Interviewer: What surface of the target does this nanobody cover?

Designer: Mostly β-strands and their adjoining loops, on a lipocalin-like domain-containing protein from Prevotellaceae. All the structures and binding effects we discuss are computed, not measured.

Interviewer: The target sequence is: MARFFKYFLFSLFAIHFSILISSCQEGREAGDLLGQWRMDHTDSKYISFSGSIVWIKDLNMGGVNGNFQHIGDSLFIQCYSEKAEKTDTTLVEESFGFKPFNNIRVKIAALDNDQLVITKGSQTWSLHKY

The starting nanobody is: QVQLVESGGGLVQPGGSLRLSCAASGFTISDKVMTWVRQAPGKGPEWIATITKSGKTYYADSTKGRFTISRDNAKNTLYLQMTSLKPEDTALYYCARFGRIFVNLADLKYRGPGTQVTVSS

Predicted starting complex, target first:
Amino acid sequence: MARFFKYFLFSLFAIHFSILISSCQEGREAGDLLGQWRMDHTDSKYISFSGSIVWIKDLNMGGVNGNFQHIGDSLFIQCYSEKAEKTDTTLVEESFGFKPFNNIRVKIAALDNDQLVITKGSQTWSLHKY
Amino acid sequence: QVQLVESGGGLVQPGGSLRLSCAASGFTISDKVMTWVRQAPGKGPEWIATITKSGKTYYADSTKGRFTISRDNAKNTLYLQMTSLKPEDTALYYCARFGRIFVNLADLKYRGPGTQVTVSS
């Protein structure tokens, strides 16, 4: 009797904790990055942030998911492949120029209501809210 | 025609200060994201600081706390106040605006010719 009630309460706590973690992740990591951003120089390249998940998409090549952390003005991205790794790596590293695929480290050089600029070394990516 | 002209560079001792100016014409600087970039001899270009259309500022780690980007919208002029200068800050400094096509700092379409800053004893 007491053992079953304790197990039931533990299950309810775990469910509530999972919901809170999901909500905190969406509020914590995305922040002002939340939403979809389109590359300024093309109609086909997008980066989207929601919770702790980033989507790097090219309408002509497909999309790649990753985890991200937004710490101060730094952005860290770990992409992962759900399909053939070579195709996903080509999209991220060659088409977008984000290297390395699973450990991207970039700086936010501007984040405003309608503009995102990120940099790494001499490379920059300019995007607008879409 | 869009034009950016930098000034205020020169020779300064370590620990010294300089203020760089960037006079803009052919566009309103508050309508664009404006940036300072530097290039030392034998190195690639390095992003230094950015001011957004709303006036929010961003700094590279190498210059954060020592350099301040600002603008005077009435004079259509961008500034970089530099303090605590080090020999490593020796470079050609230029201002730029972010355009629609911007994939490499070396390929900035709308930038000035730059002003030389030399930090030496």

Numbering runs sequentially along each chain, without an antibody scheme. What does Arg100Gly/Asn104Ser in the binder's CDR3 do?

Designer: It ranks worse than the start, which stays our baseline, the best design so far. Binder Arg100 originally pairs its backbone with target His41, while binder Asn104 only grazes the surface. The variant cannot be placed reliably, so contacts cannot explain the decline.

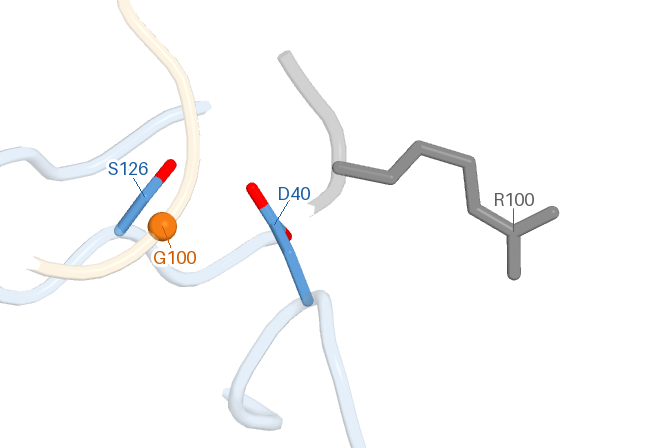
Arg100Gly overlaid on the earlier pose near target Asp40 and Ser126, with the old side chain gray, the new orange and target residues blue. These views use one predicted model apiece and draw its polar contacts as dashes; the text follows the consensus of the predictions, so the two can differ.

Interviewer: And Gly99Asp/Val103Gln, in the same loop?

Designer: That ranks far better and becomes the baseline. Binder Gln103 forms a backbone hydrogen bond with target Thr124, which valine only brushed, and binder Asp99 makes little contact. Pairing along the target strand may help, but neither substitution can be credited alone.

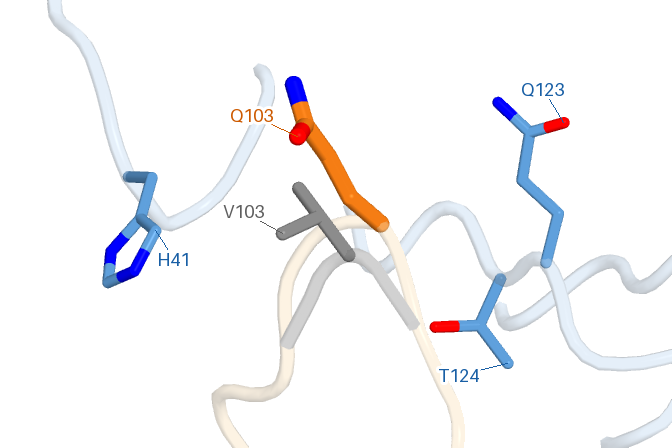
Val103Gln beside target His41, Gln123 and Thr124.

Interviewer: What about Gln103Ser/Asn104Leu?

Designer: It is predicted to impair binding. Binder Ser103 still hydrogen-bonds to target Thr124, but leucine gives up the asparagine's packing against target Ser122 and its backbone bond to Thr124. This polar patch may suit asparagine better.

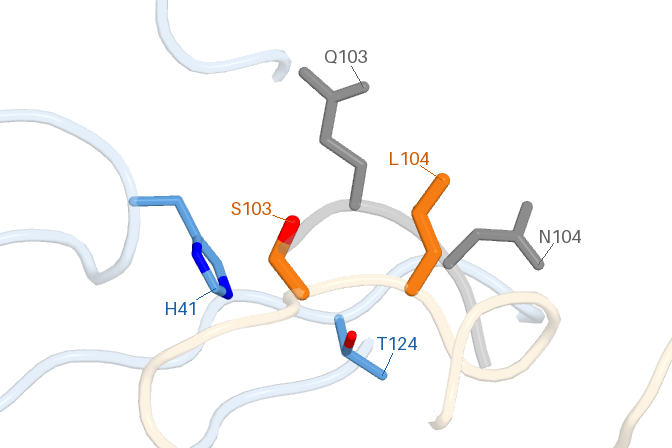
Gln103Ser/Asn104Leu near target His41 and Thr124, with the old binder overlaid on the new pose.

Interviewer: How does Phe98Ile/Ile101Gly fare?

Designer: The modelled interaction gets stronger, and both are kept. Binder Ile98 covers less than phenylalanine did but still rests on target Val117. Binder Gly101 trades packing on target Thr124 for backbone bonds with Asp40 and Ser126, perhaps because having no side chain lets the loop approach closely.

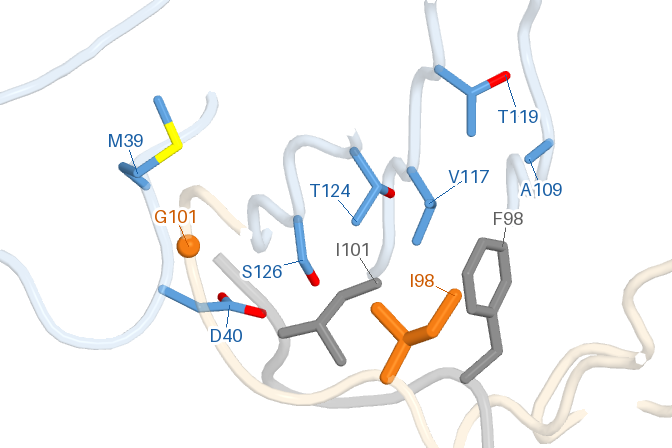
Phe98Ile/Ile101Gly among target Asp40, Val117, Thr124 and Ser126.

Interviewer: What happens with Tyr58Asn/Ile98Met?

Designer: It ranks worse. In the binder's CDR2, Tyr58 lies across target Asp73 and Ile108 through Leu111, hydrogen-bonding to the Leu111 backbone. Asparagine finds other hydrogen bonds but covers less strand, a plausible cost, since binder Met98 retains contact with target Val117.

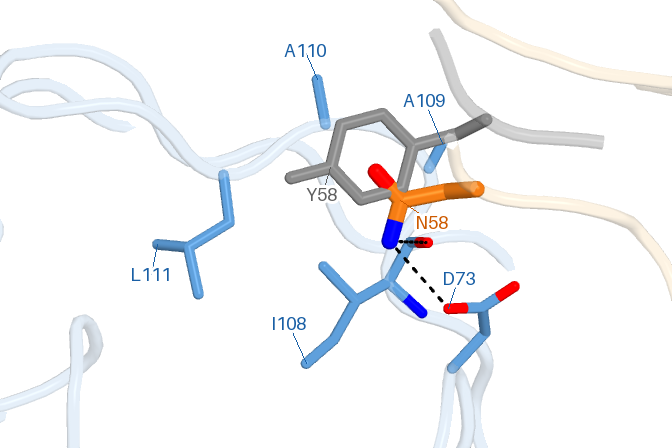
Tyr58Asn against target Asp73 and Ile108 through Leu111.

Interviewer: And removing side chains with Arg100Gly/Phe102Gly?

Designer: The ranking is about the same, so the baseline stands. The binder loses ring packing on target Gln123 and Trp125, and the backbone bond to target Ser126 moves from binder Gly101 to Gly100. Either the ring matters little here or the effects offset.

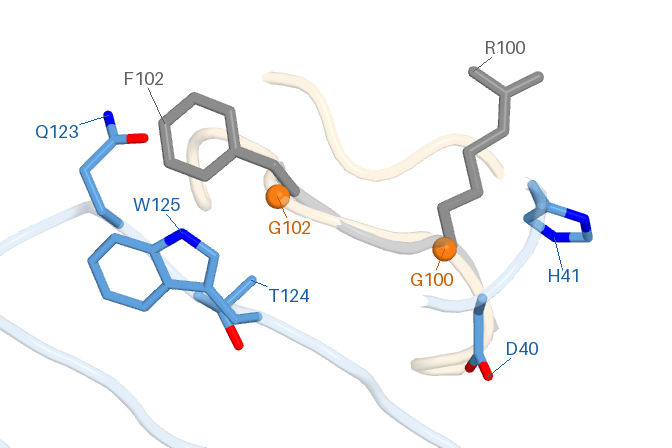
Arg100Gly/Phe102Gly near target Asp40, His41, Gln123 and Trp125.

Interviewer: What does Arg100Glu do alone?

Designer: It is predicted to improve binding and is carried forward. Arginine hardly engaged the target, whereas glutamate packs against and hydrogen-bonds to target His41, and its backbone bonds to target Ser126. A carboxylate is a good acceptor for histidine, which probably contributes.

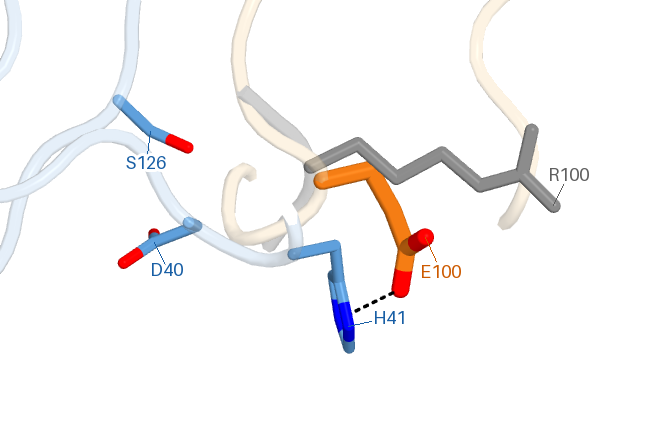
Arg100Glu beside target Asp40, His41 and Ser126.

Interviewer: How about Phe102Gly/Leu108Phe, both in CDR3?

Designer: The modelled interaction gets weaker. Binder Phe108 settles on target Thr124, which leucine only skimmed, but packing on target Gln123 and Trp125 disappears, along with some hydrogen bonding to Ser126. The new contact apparently does not compensate.

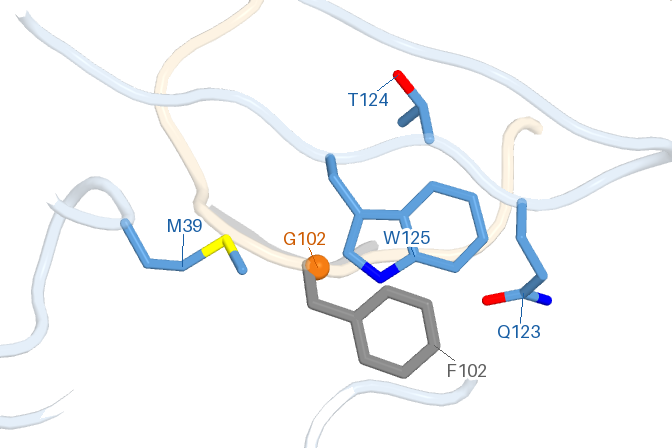
Phe102Gly near target Met39, Gln123, Thr124 and Trp125.

Interviewer: And Ser54Asp/Tyr58Asn in CDR2?

Designer: That ranks far worse. Binder Ser54 hydrogen-bonded to target Asp112; aspartate instead puts negative charge beside target Asp112 and Asp114. Repulsion likely compounds the loss of the tyrosine's broad packing.

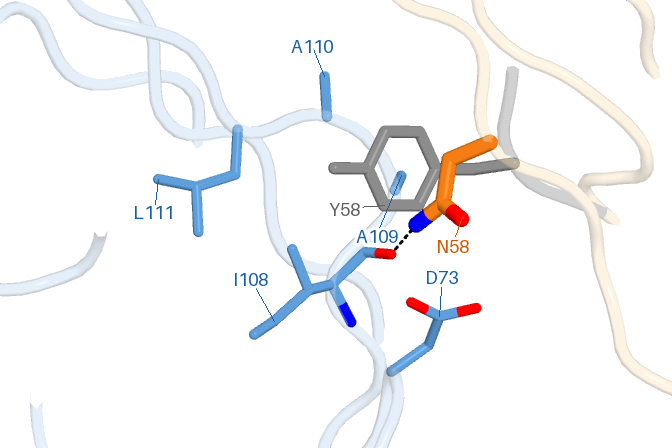
Tyr58Asn beside target Asp73 and Ile108 through Leu111.

Interviewer: What comes of Lys53Asp/Lys56Trp?

Designer: It is predicted to impair binding greatly. Binder Lys53 and Lys56 formed salt bridges with target Asp114 and Asp32, respectively. Both vanish and the pose changes, leaving aspartate without a stable partner and tryptophan against the target's Asn103. These acidic loops seem to prefer positive partners.

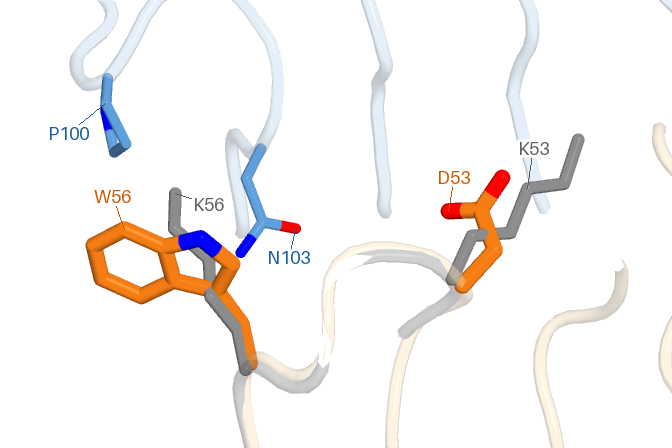
Lys53Asp/Lys56Trp with target Pro100 and Asn103, the old binder overlaid on the new pose.

Interviewer: Back in CDR3, what about Ile98Val/Phe102Gly?

Designer: Predicted binding is essentially unchanged, and neither is adopted. The smaller residues surrender packing on target Val117, Gln123 and Trp125, while the binder's framework gains contacts with target Lys107 and Asp73. Those shifts may balance.

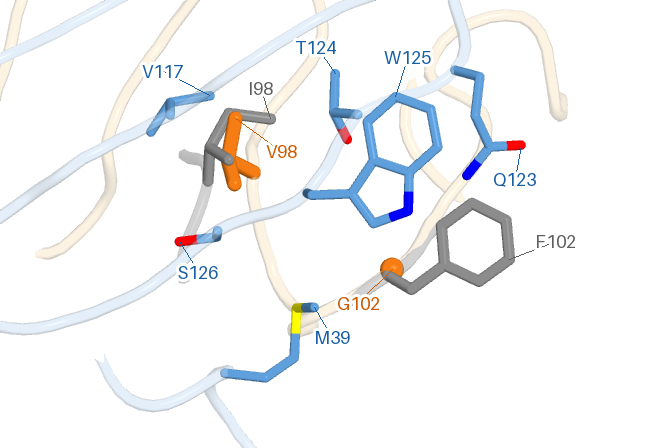
Ile98Val/Phe102Gly near target Val117, Gln123, Trp125 and Ser126.

Interviewer: How does Ser54Arg/Tyr58Met compare?

Designer: It ranks worse. Binder Arg54 gains a salt bridge to target Asp114, but binder Lys53 loses its own, and the serine's bonds to target Asp112 go. Methionine covers only target Ala109 and Ala110 and lacks tyrosine's hydroxyl. Complementary charge seems insufficient to replace that fit.

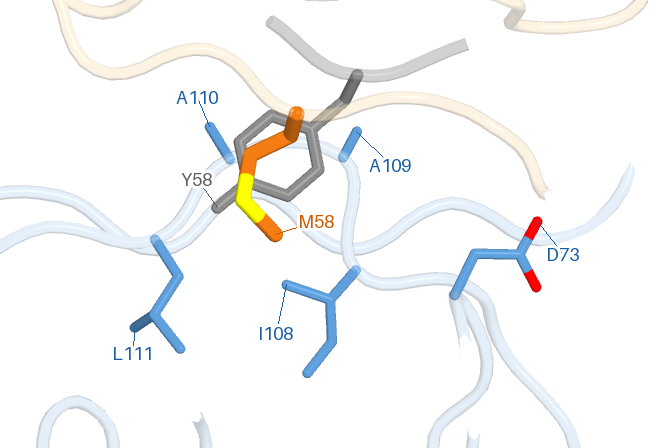
Tyr58Met against target Asp73 and Ile108 through Leu111.

Interviewer: And Val33Thr/Phe102Trp, in CDR1 and CDR3?

Designer: The modelled interaction gets much weaker. Threonine hydrogen-bonds to target Gln115 where valine packed. Tryptophan lies on target Val117 and Thr124 instead of Gln123 and Trp125. Binder Ile98 loses its packing and binder Glu100 nears the like-charged target Asp40, suggesting that the bigger ring displaces the loop.

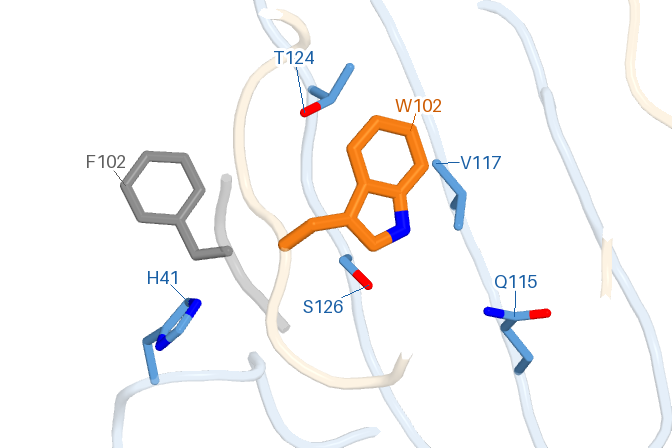
Phe102Trp near target Val117 and Thr124, with the old binder overlaid on the new pose.

Interviewer: What about Gly101Met by itself?

Designer: It ranks far worse. Methionine contacts target His41, but the bonds from binder positions 100 and 101 to target Ser126 are lost. A bulky side chain here probably prevents the close backbone approach that glycine allows.

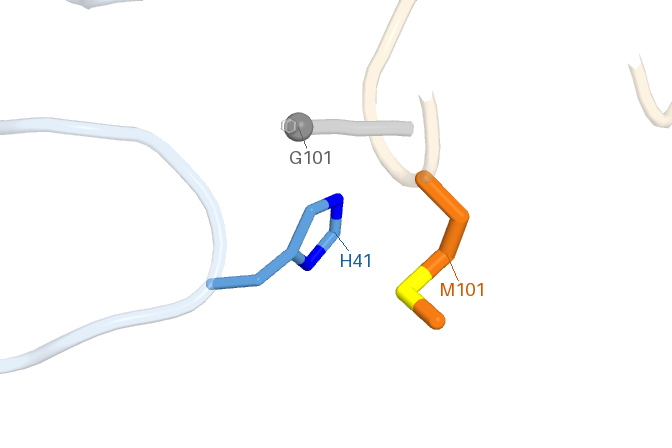
Gly101Met beside target His41, with the old binder overlaid on the new pose.

Interviewer: What does Gln103Thr/Leu105Phe do?

Designer: It is predicted to improve binding and becomes the baseline. Both positions keep their backbone bonds, to target Thr124 and Ser122 respectively. Phenylalanine extends leucine's packing to target Thr119 and Gln123, and binder Phe102 now reaches target Phe96. Broader packing may explain the gain, though threonine could contribute.

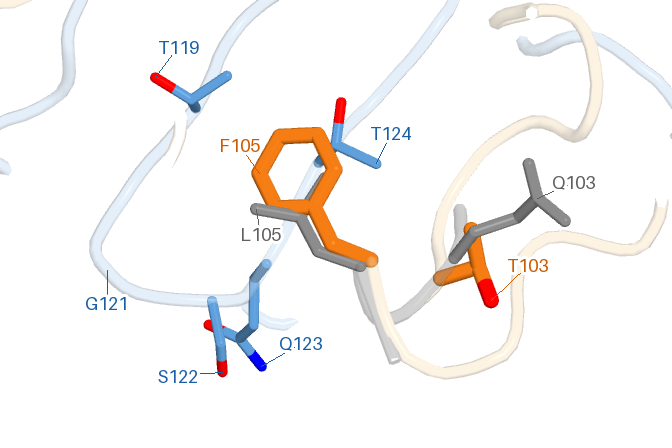
Gln103Thr/Leu105Phe against target Thr119 and Gly121 through Thr124.

Interviewer: And Asp99Lys/Phe102Met?

Designer: That one ranks worse. Lysine loses the aspartate's backbone bond to target His41. Methionine still touches target Phe96 and Trp125 but leaves Gln123, and binder Lys53 loses its salt bridge. The cost may be spread across the interface.

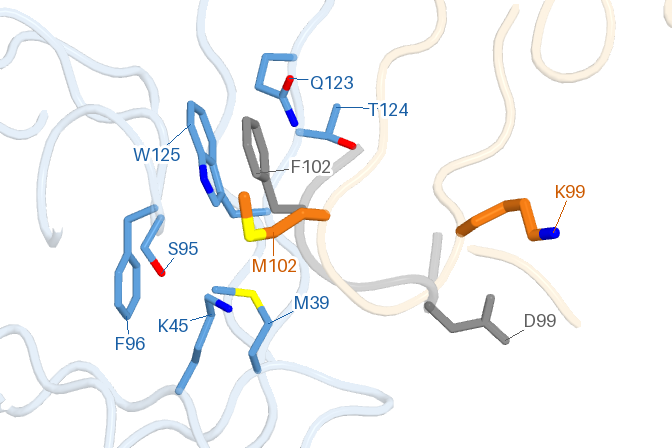
Asp99Lys/Phe102Met near target Met39, Lys45, Phe96 and Trp125.

Interviewer: How does Tyr58Leu/Phe105Asn turn out?

Designer: It is predicted to impair binding severely. It removes the binder rings covering the target around Ala109 and Gln123. Losing both plausibly matters, but with no dependable pose, the new contacts are unknown.

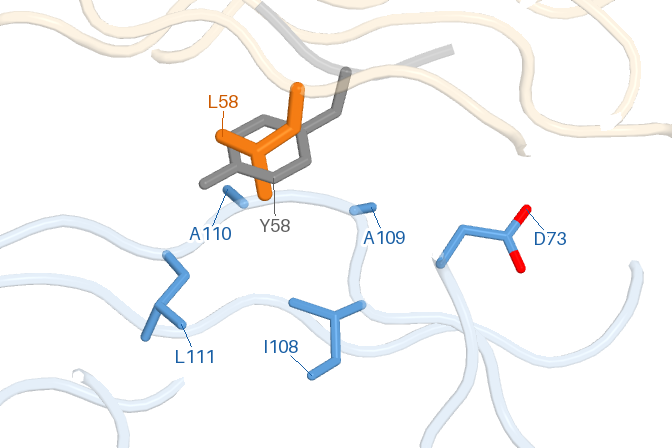
Tyr58Leu with target Asp73 and Ile108 through Leu111.

Interviewer: What about Thr103Gln/Asn104Thr?

Designer: The modelled interaction gets far weaker. Binder Gln103 keeps the backbone bond to target Thr124, but binder Thr104 loses the asparagine's hydrogen bond and packing with target Ser122. Since glutamine served in earlier baselines, losing asparagine is the likelier cause, though it is not isolated.

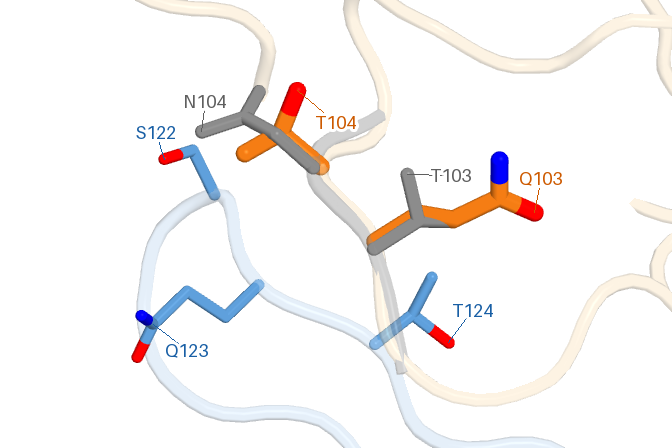
Thr103Gln/Asn104Thr beside target Ser122, Gln123 and Thr124.

Interviewer: Which design is best overall?

Designer: The one carrying Phe98Ile/Gly99Asp/Arg100Glu/Ile101Gly/Val103Thr/Leu105Phe. It ranks far better than the start, and its interface is predicted with confidence.

Its sequence is: QVQLVESGGGLVQPGGSLRLSCAASGFTISDKVMTWVRQAPGKGPEWIATITKSGKTYYADSTKGRFTISRDNAKNTLYLQMTSLKPEDTALYYCARIDEGFTNFADLKYRGPGTQVTVSS

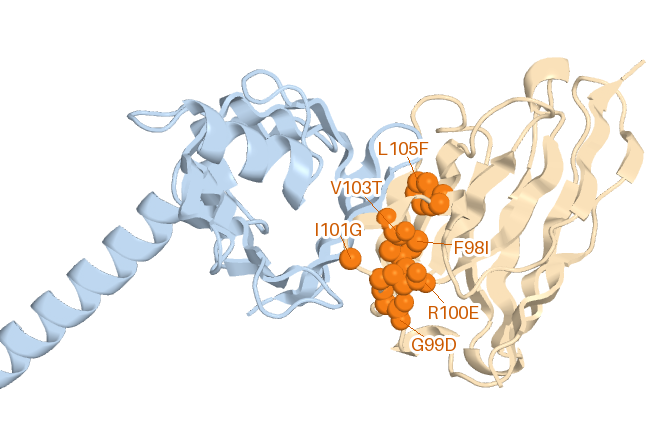
The final complex, with the target pale blue, the binder pale orange and side chains that differ from the start as orange spheres.

Interviewer: So what does this target want from a binder?

Designer: The predictions favor an interface carried by CDR2 and CDR3. In CDR2, that means Tyr58 spread over the target strand around Ala109, a small hydrogen-bonding Ser54 facing target Asp112, and lysines at binder positions 53 and 56 near the acidic loops.

In CDR3, they favor a backbone running close to target Ser122, Thr124 and Ser126. The binder does best with glutamate at 100 for target His41, glycine at 101, asparagine at 104 for target Ser122, and phenylalanine at 105 alongside threonine at 103. Binder positions 98 and 102 can shrink in some combinations, though without predicted gain.

They argue against acidic residues at binder positions 53 and 54, replacing Tyr58 or Asn104, and adding bulk at 101 or possibly 102. Only Arg100Glu and Gly101Met appear alone, so the other preferences are inferred from paired substitutions.